# Nanobody variants against WDR24

The target was the GATOR2 complex protein WDR24: MAKAATAPTGGGTMFCSLDAPVNAISMCRDGDQVAVAGRNIFKIYGIEENGLTERCNLRCGRKPSLSLSCSDVAWHPLDEALLATAATNGAVVTWNLGKASRNKQEQLYMEHKRTVNRVAFHPAEIALLLSGSQDGFMKCFDLRRKESVCTFSGRRAETQPLPPP

The starting nanobody, numbered sequentially along its chain: QVQLQESGGGLVQSGGSLRLSCAASRNDSIFYEMGWYRQAPGNQRELVASIRAVPIANYVDSVKGRFTISRDIAENTVYLQMNSLNPEDTAVYYCKGSLLRYAEDIDYWGKGTQVTVSS

The predicted pose of the binder on its target:
Amino acid sequence: MAKAATAPTGGGTMFCSLDAPVNAISMCRDGDQVAVAGRNIFKIYGIEENGLTERCNLRCGRKPSLSLSCSDVAWHPLDEALLATAATNGAVVTWNLGKASRNKQEQLYMEHKRTVNRVAFHPAEIALLLSGSQDGFMKCFDLRRKESVCTFSGRRAETQPLPPP
Amino acid sequence: QVQLQESGGGLVQSGGSLRLSCAASRNDSIFYEMGWYRQAPGNQRELVASIRAVPIANYVDSVKGRFTISRDIAENTVYLQMNSLNPEDTAVYYCKGSLLRYAEDIDYWGKGTQVTVSS
Repeated sequence: MAKAATAPTGGGTMFCSLDAPVNAISMCRDGDQVAVAGRNIFKIYGIEENGLTERCNLRCGRKPSLSLSCSDVAWHPLDEALLATAATNGAVVTWNLGKASRNKQEQLYMEHKRTVNRVAFHPAEIALLLSGSQDGFMKCFDLRRKESVCTFSGRRAETQPLPPP
Repeated sequence: QVQLQESGGGLVQSGGSLRLSCAASRNDSIFYEMGWYRQAPGNQRELVASIRAVPIANYVDSVKGRFTISRDIAENTVYLQMNSLNPEDTAVYYCKGSLLRYAEDIDYWGKGTQVTVSS
């Protein structure tokens, strides 16, 4: 467990030691928690006056899935229980921190063919999640559905306009 | 603090419809999940439907296709449209709102509204 440093009050620096390299962090809506994610770490820390305190470890199980080897993490801007992760095996995963079970995984999208580098929630369309992958595609997921609703290529859009009527 | 107020209950004949509403107080806390529970006499309170701020809805099997949960995030309000009601739906319906604080649920409950379905 990492030891917390003193919280900043007008200029100080807070830090803690972690037990694995971190690829990404994301703050919750209220700014009092941070998610940290990497190939061998996925944890929630509380940000307190006296430092950072581990609140949850999301890498559960004896042999964690490759979908828990994270390149990126994003906290939903309105739903404080909702996180998304980009996995090195091509998975885009959502997490519900309100679940009673140790396994907080909610949705799993296995559509990208290579490492997902980034995930981001749409700032206005609250059900939309975007991903970008080493496979050369971006995808848009509507979290109410089981599969992506759009796919974009870096070279050209995958969908072309219909011919004019 | 946050308070929840249900409305829209009442007496309705079998096959009828009701729309329940539940509004949170003017607190600026947005629930990550809101829901409706019901309790008939002699039974435990059971989940009817729930919905996240991302509007992913869940329903108990007995109401699927008949009930629709929705919410207005800006007004911190949740609704339950109840169609094709039958006498087994008779119960006190409670609104629930949940906040997450340091990975711990904090639940708020309304006082309940009676729904009675006559045969």

All structures and outcomes here were computed rather than measured, so each change in binding is a prediction.

## I30W and Y102E

With I30W in CDR1 and Y102E in CDR3, the modelled interface deteriorated, and the starting sequence remained the working design. The binder's I30 had only grazed target R29 and L78, whereas the larger tryptophan rested against R29. Y102 had lain against target R55, but glutamate made little contact there and formed no salt bridge, despite its complementary charge. Either change could have caused the decline.

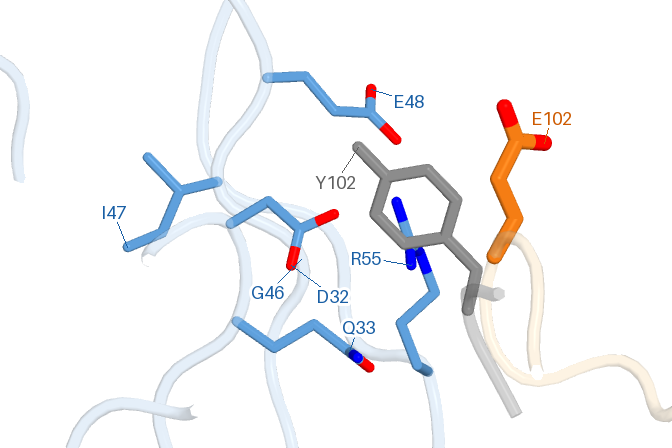
Y102E near target Q33, E48 and R55, with the old side chain in gray, the new one in orange and target residues in blue. Here and below, any dashes link polar atoms that lie close in one sampled model; only those that persist from model to model count as bonds in the text.

## Y102G

On its own, Y102G left the modelled interface essentially unchanged and was not kept. Glycine gave up the tyrosine's contact with target R55 and merely brushed that residue and Q33. The ring therefore seemed dispensable, suggesting that the previous variant had suffered from what it introduced, tryptophan or glutamate.

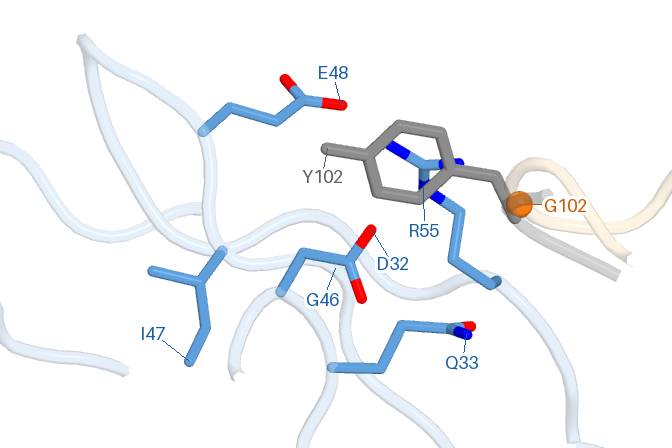
Y102G beside target Q33, E48 and R55.

## Y32F and V54I

Pairing Y32F in CDR1 with V54I in CDR2 made the modelled interface deteriorate, so neither was adopted. Phenylalanine lacked the tyrosine hydroxyl but still met target A81 and G98. V54 had occupied a largely hydrophobic patch formed by target H76, L82, A127 and L143. Isoleucine reached I126 there but lost L143, while the binder's I56 picked up target R144. These small shifts offered no clear explanation.

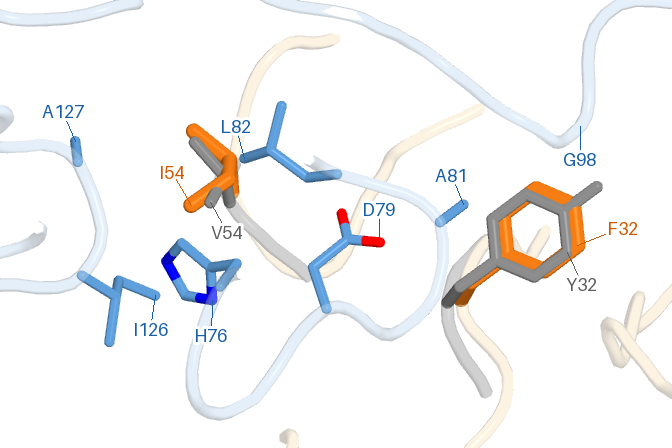
V54I and Y32F among target H76, A81, L82, G98, I126 and A127.

## A53V

The modelled interface improved with A53V in CDR2, and this variant became the working design. Alanine had contacted target D79, and valine extended that contact to L78. Its extra methyl groups plausibly helped by covering the leucine's nonpolar surface. The effects also spread: binder I30 settled against target R29 and binder I56 against target R144, while the neighbouring V54 drew away from target H76 and L82.

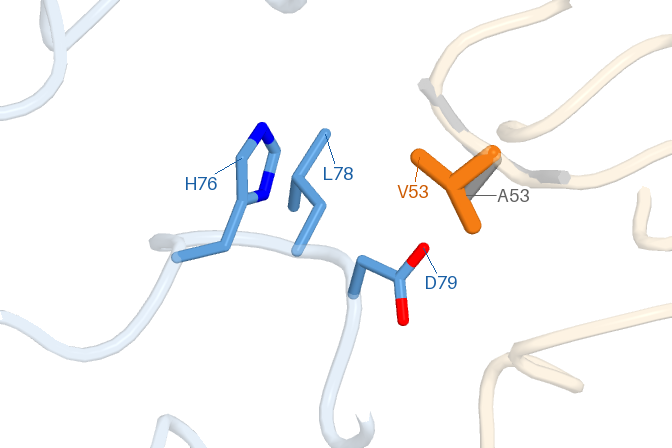
A53V next to target H76, L78 and D79.

## V54I and Y102G

Combining V54I with Y102G made no appreciable difference to the modelled interface, and the working design stayed as it was. Isoleucine held target A127 and L143 and recovered L82, but the binder's P55 lost target I126. In CDR3, Y102 had been lying across target G46, E48 and R55, whereas glycine only skimmed Q33 and R55. Both changes may have been neutral, or a gain may have cancelled a loss.

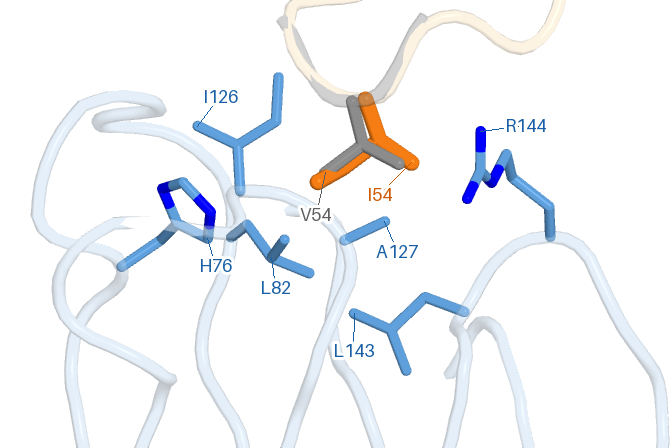
V54I with target H76, L82, I126, A127 and L143.

## L100N and Y102V

Two CDR3 changes, L100N and Y102V, caused the modelled interface to deteriorate sharply and were discarded. L100 had nestled against target E80, A81 and L97, with a backbone hydrogen bond to E80. Asparagine, shorter and polar, made no lasting contact with the target. V102 left the tyrosine's site and only grazed target L97, and binder Y32 lost a contact it had been making with target E80. Since position 102 had tolerated losing its ring, removal of the leucine was the likelier cause, though it was not tested alone.

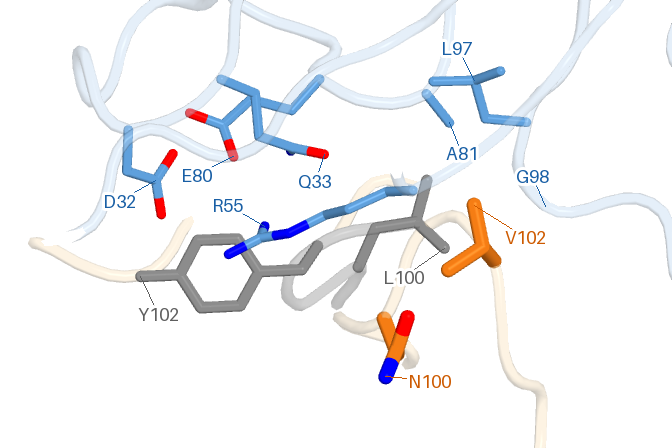
L100N and Y102V near target R55, E80, A81 and L97.

## V54I and P55G

When V54I was joined by P55G in CDR2, the modelled interface improved, and both entered the working design. Valine had been touching target A127 and L143, while isoleucine spanned H76, L82, I126, A127 and L143. Glycine made no persistent contact, so I126 effectively passed from the binder's proline to its isoleucine. Binder I30 also slipped off target R29.

V54I had brought no gain in its earlier pairings. One reading was that replacing rigid proline with flexible glycine let the loop seat the larger side chain across the whole patch, although P55G was never isolated.

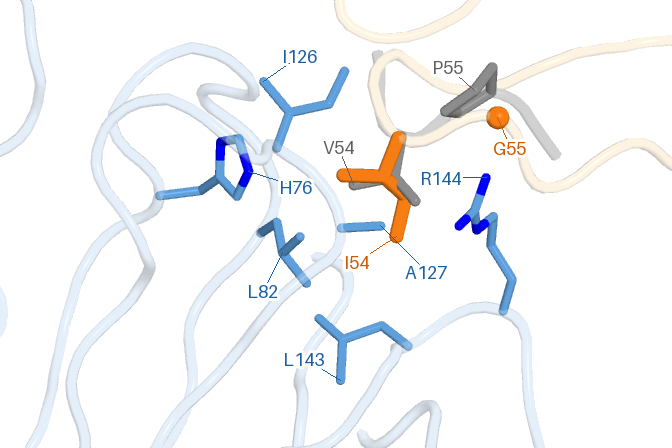
V54I and P55G at target H76, L82, I126, A127 and L143.

## R52M and V53A

A steep deterioration of the modelled interface followed R52M and V53A in CDR2, and the pair was dropped. R52 had formed salt bridges with target D79 and E106, whereas uncharged methionine simply leaned on E106. Alanine still touched target D79, as valine had. Elsewhere, binder Y32 lost target E80 and binder Y102 gained target D32. Because this variant both removed a charge and reversed an earlier helpful change, the loss could not be assigned to the salt bridges.

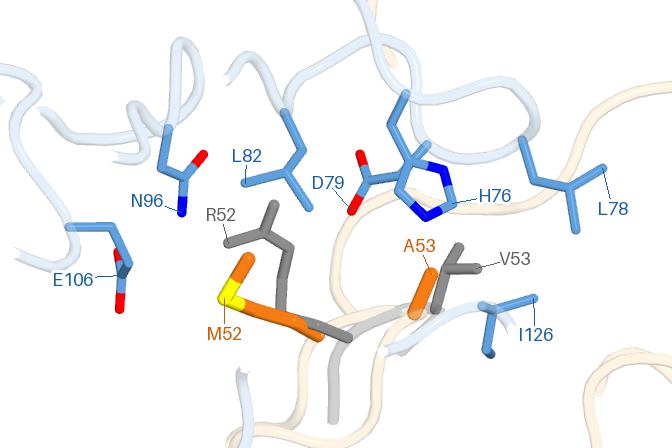
R52M and V53A facing target L78, D79 and E106.

## Y32M and L100Y

Y32M with L100Y made the modelled interface deteriorate badly, leaving the working design unaltered. Y32 had rested on target E80, A81 and G98, but methionine made only faint contact with D79, A81 and G98. Tyrosine at 100 kept target A81 and L97 while losing E80, including the backbone hydrogen bond. Both changes thus loosened the hold on the same part of the target, perhaps because a flexible chain replaced the ring poorly at 32 and a ring was too bulky at 100.

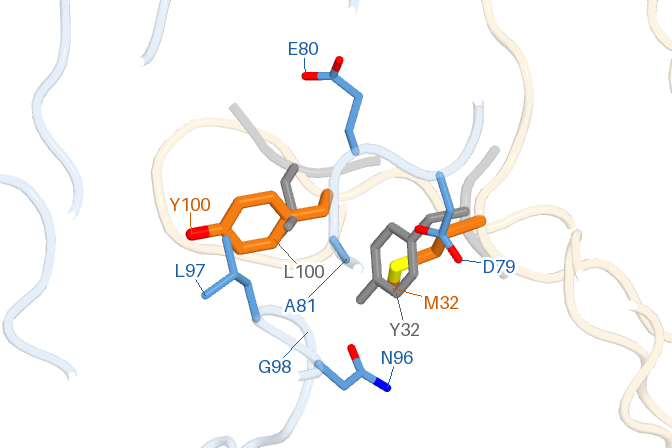
L100Y and Y32M around target D79, E80, A81, L97 and G98.

## Y32F and L100Q

The modelled interface deteriorated with Y32F and L100Q, which were not carried forward. Phenylalanine retained target A81 and G98 but lost E80. Glutamine kept the leucine's neighbours, target E80, A81 and L97, and hydrogen-bonded to the backbone of E80. Binder R101 even gained a salt bridge with target D32, and binder Y102 a backbone hydrogen bond with target Q33. These added polar contacts were not enough. A polar amide may have suited the A81 and L97 surface less well than leucine, but Y32F had also appeared in an earlier decline.

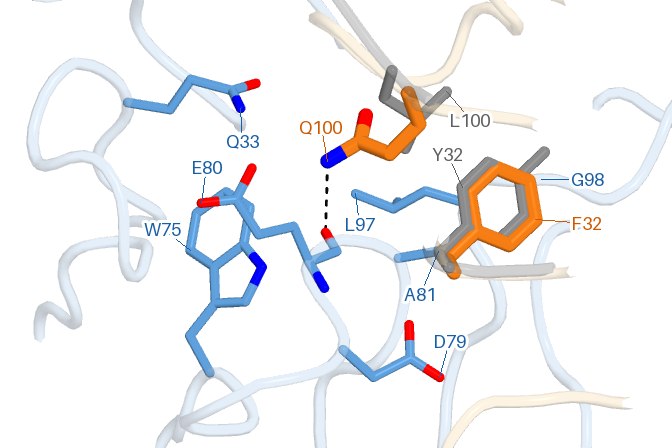
L100Q and Y32F near target Q33, E80, A81, L97 and G98.

## Y32H and I56S

With Y32H in CDR1 and I56S in CDR2, the modelled interface held roughly steady, and the working design was retained. Histidine kept only target A81 from the tyrosine's contacts, and serine scarcely reached target R144, where isoleucine had rested. Binder L100 lost its contact and hydrogen bond with target E80, while binder I30 regained target R29. The contacts did not explain why so many losses cost so little, but they suggested that neither E80 nor R144 was indispensable.

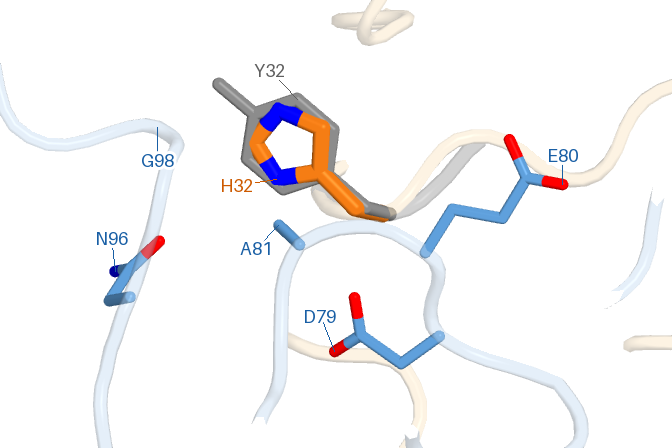
Y32H beside target D79, E80, A81 and G98.

## Y102G and D105P

Making Y102G together with D105P in CDR3 improved the modelled interface, and the working design took on both. Glycine again traded the tyrosine's contact with target R55 for a light touch on Q33 and R55. D105 had hardly reached target G98, whereas proline sat against it. Proline removed a negative charge and restricted the backbone, either of which might have helped the loop settle. Y102G had been neutral alone, pointing toward D105P, but the two could have worked together.

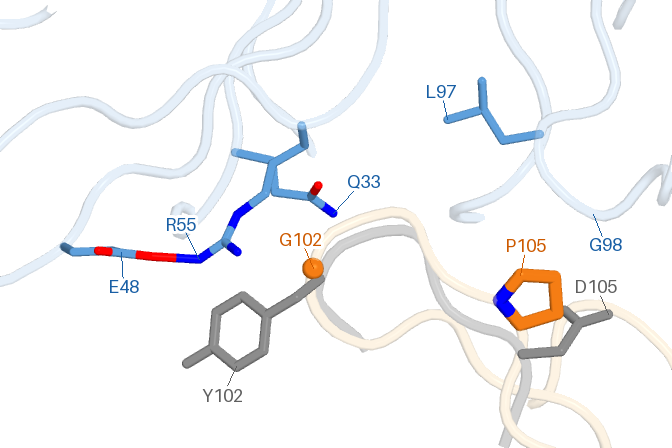
Y102G and D105P with target Q33, R55, L97 and G98.

## R52N

R52N in CDR2 barely moved the modelled interface and was not adopted. Arginine's salt bridges with target D79 and E106 disappeared, and asparagine found no stable contact in their place. Exposed salt bridges can contribute little, since charged groups give up favorable interactions with water to form them. This result suggested that the earlier decline with R52M and V53A owed more to losing valine, or to methionine itself, than to losing the charge.

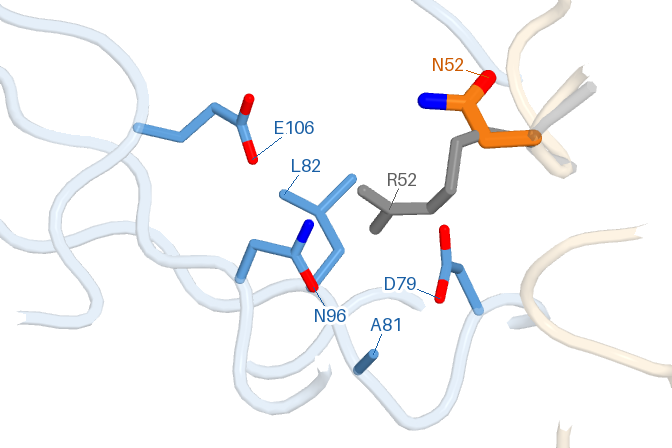
R52N near target D79, N96 and E106.

## S29N and I54E

After S29N in CDR1 and I54E in CDR2, the modelled interface deteriorated severely, and both were rejected. The variant could not be placed reliably on the target, so its contacts were unknown. Beforehand, S29 had only brushed target D30, while I54 had filled the patch of target H76, L82, I126, A127 and L143. Introducing a carboxylate among those mostly nonpolar residues was the more plausible cause.

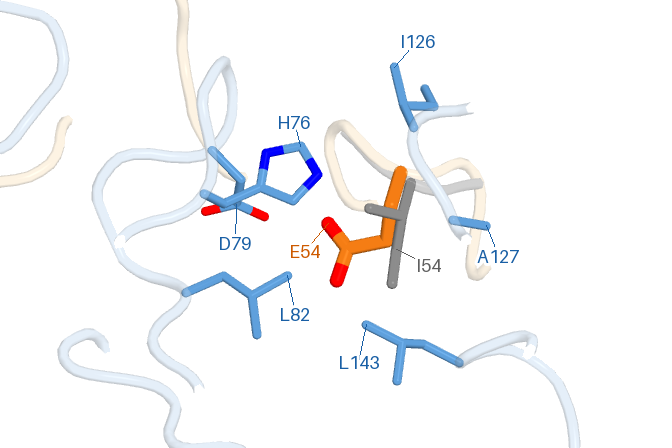
I54E, laid onto the earlier design's pose, among target H76, L82, I126, A127 and L143.

## I30F and L100F

I30F in CDR1 and L100F in CDR3 led to a large deterioration of the modelled interface, and neither was kept. F30 added target R29 to the isoleucine's contact with L78. F100 still lay against target E80, A81 and L97, but its backbone hydrogen bond was gone, and binder P105 lost target G98. The ring at 100 may have displaced CDR3, although both variants with an aromatic residue at 30 had also fared worse.

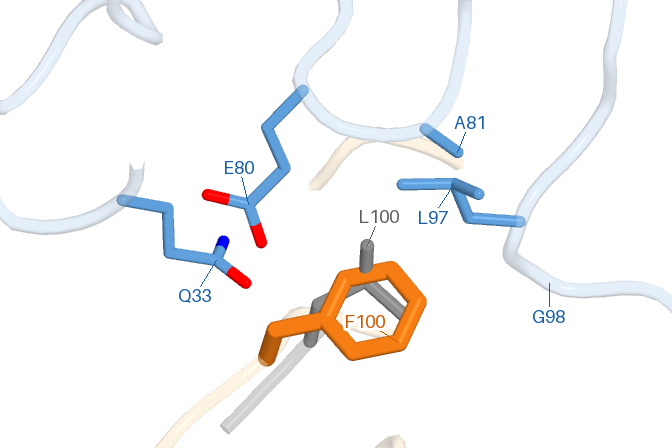
L100F beside target E80, A81, L97 and G98.

## The final design

The best design carried A53V, V54I, P55G, Y102G and D105P: QVQLQESGGGLVQSGGSLRLSCAASRNDSIFYEMGWYRQAPGNQRELVASIRVIGIANYVDSVKGRFTISRDIAENTVYLQMNSLNPEDTAVYYCKGSLLRGAEPIDYWGKGTQVTVSS

Its modelled interface was confidently predicted and greatly improved over the start. In this complex, binder A103 lay against target R55 and made a backbone hydrogen bond with target Q33.

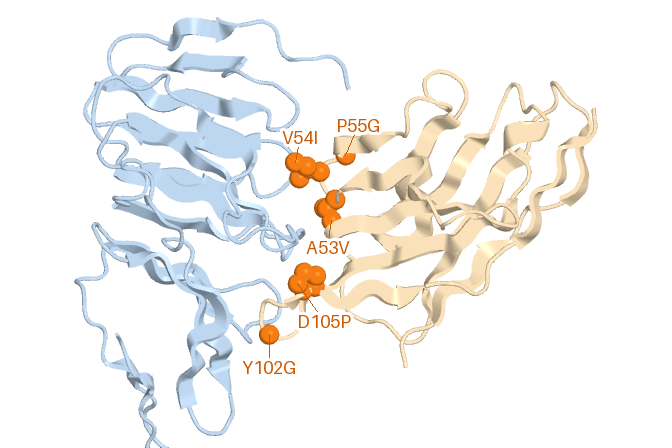
The final complex, with the target in pale blue, the binder in pale orange and side chains that differ from the start as orange spheres.

## What this target wants from a binder

The predictions favored branched hydrophobic side chains at the core of the interface. In CDR2, that meant V53 beside target L78 and D79, and I54, accompanied by G55, across target H76, L82, I126, A127 and L143. In CDR3, they favored L100 against target E80, A81 and L97, and P105 against target G98 in combination with G102.

Binder Y32, over target A81 and G98, was the safest choice at its position, though histidine was tolerated in one pairing. The R52 salt bridges and a large side chain at 56 or 102 appeared dispensable.

The predictions argued against glutamate at 54, polar or aromatic replacements for L100, large aromatics at 30, and phenylalanine or methionine at 32. Each was tested only alongside another change, so these warnings remained inferences.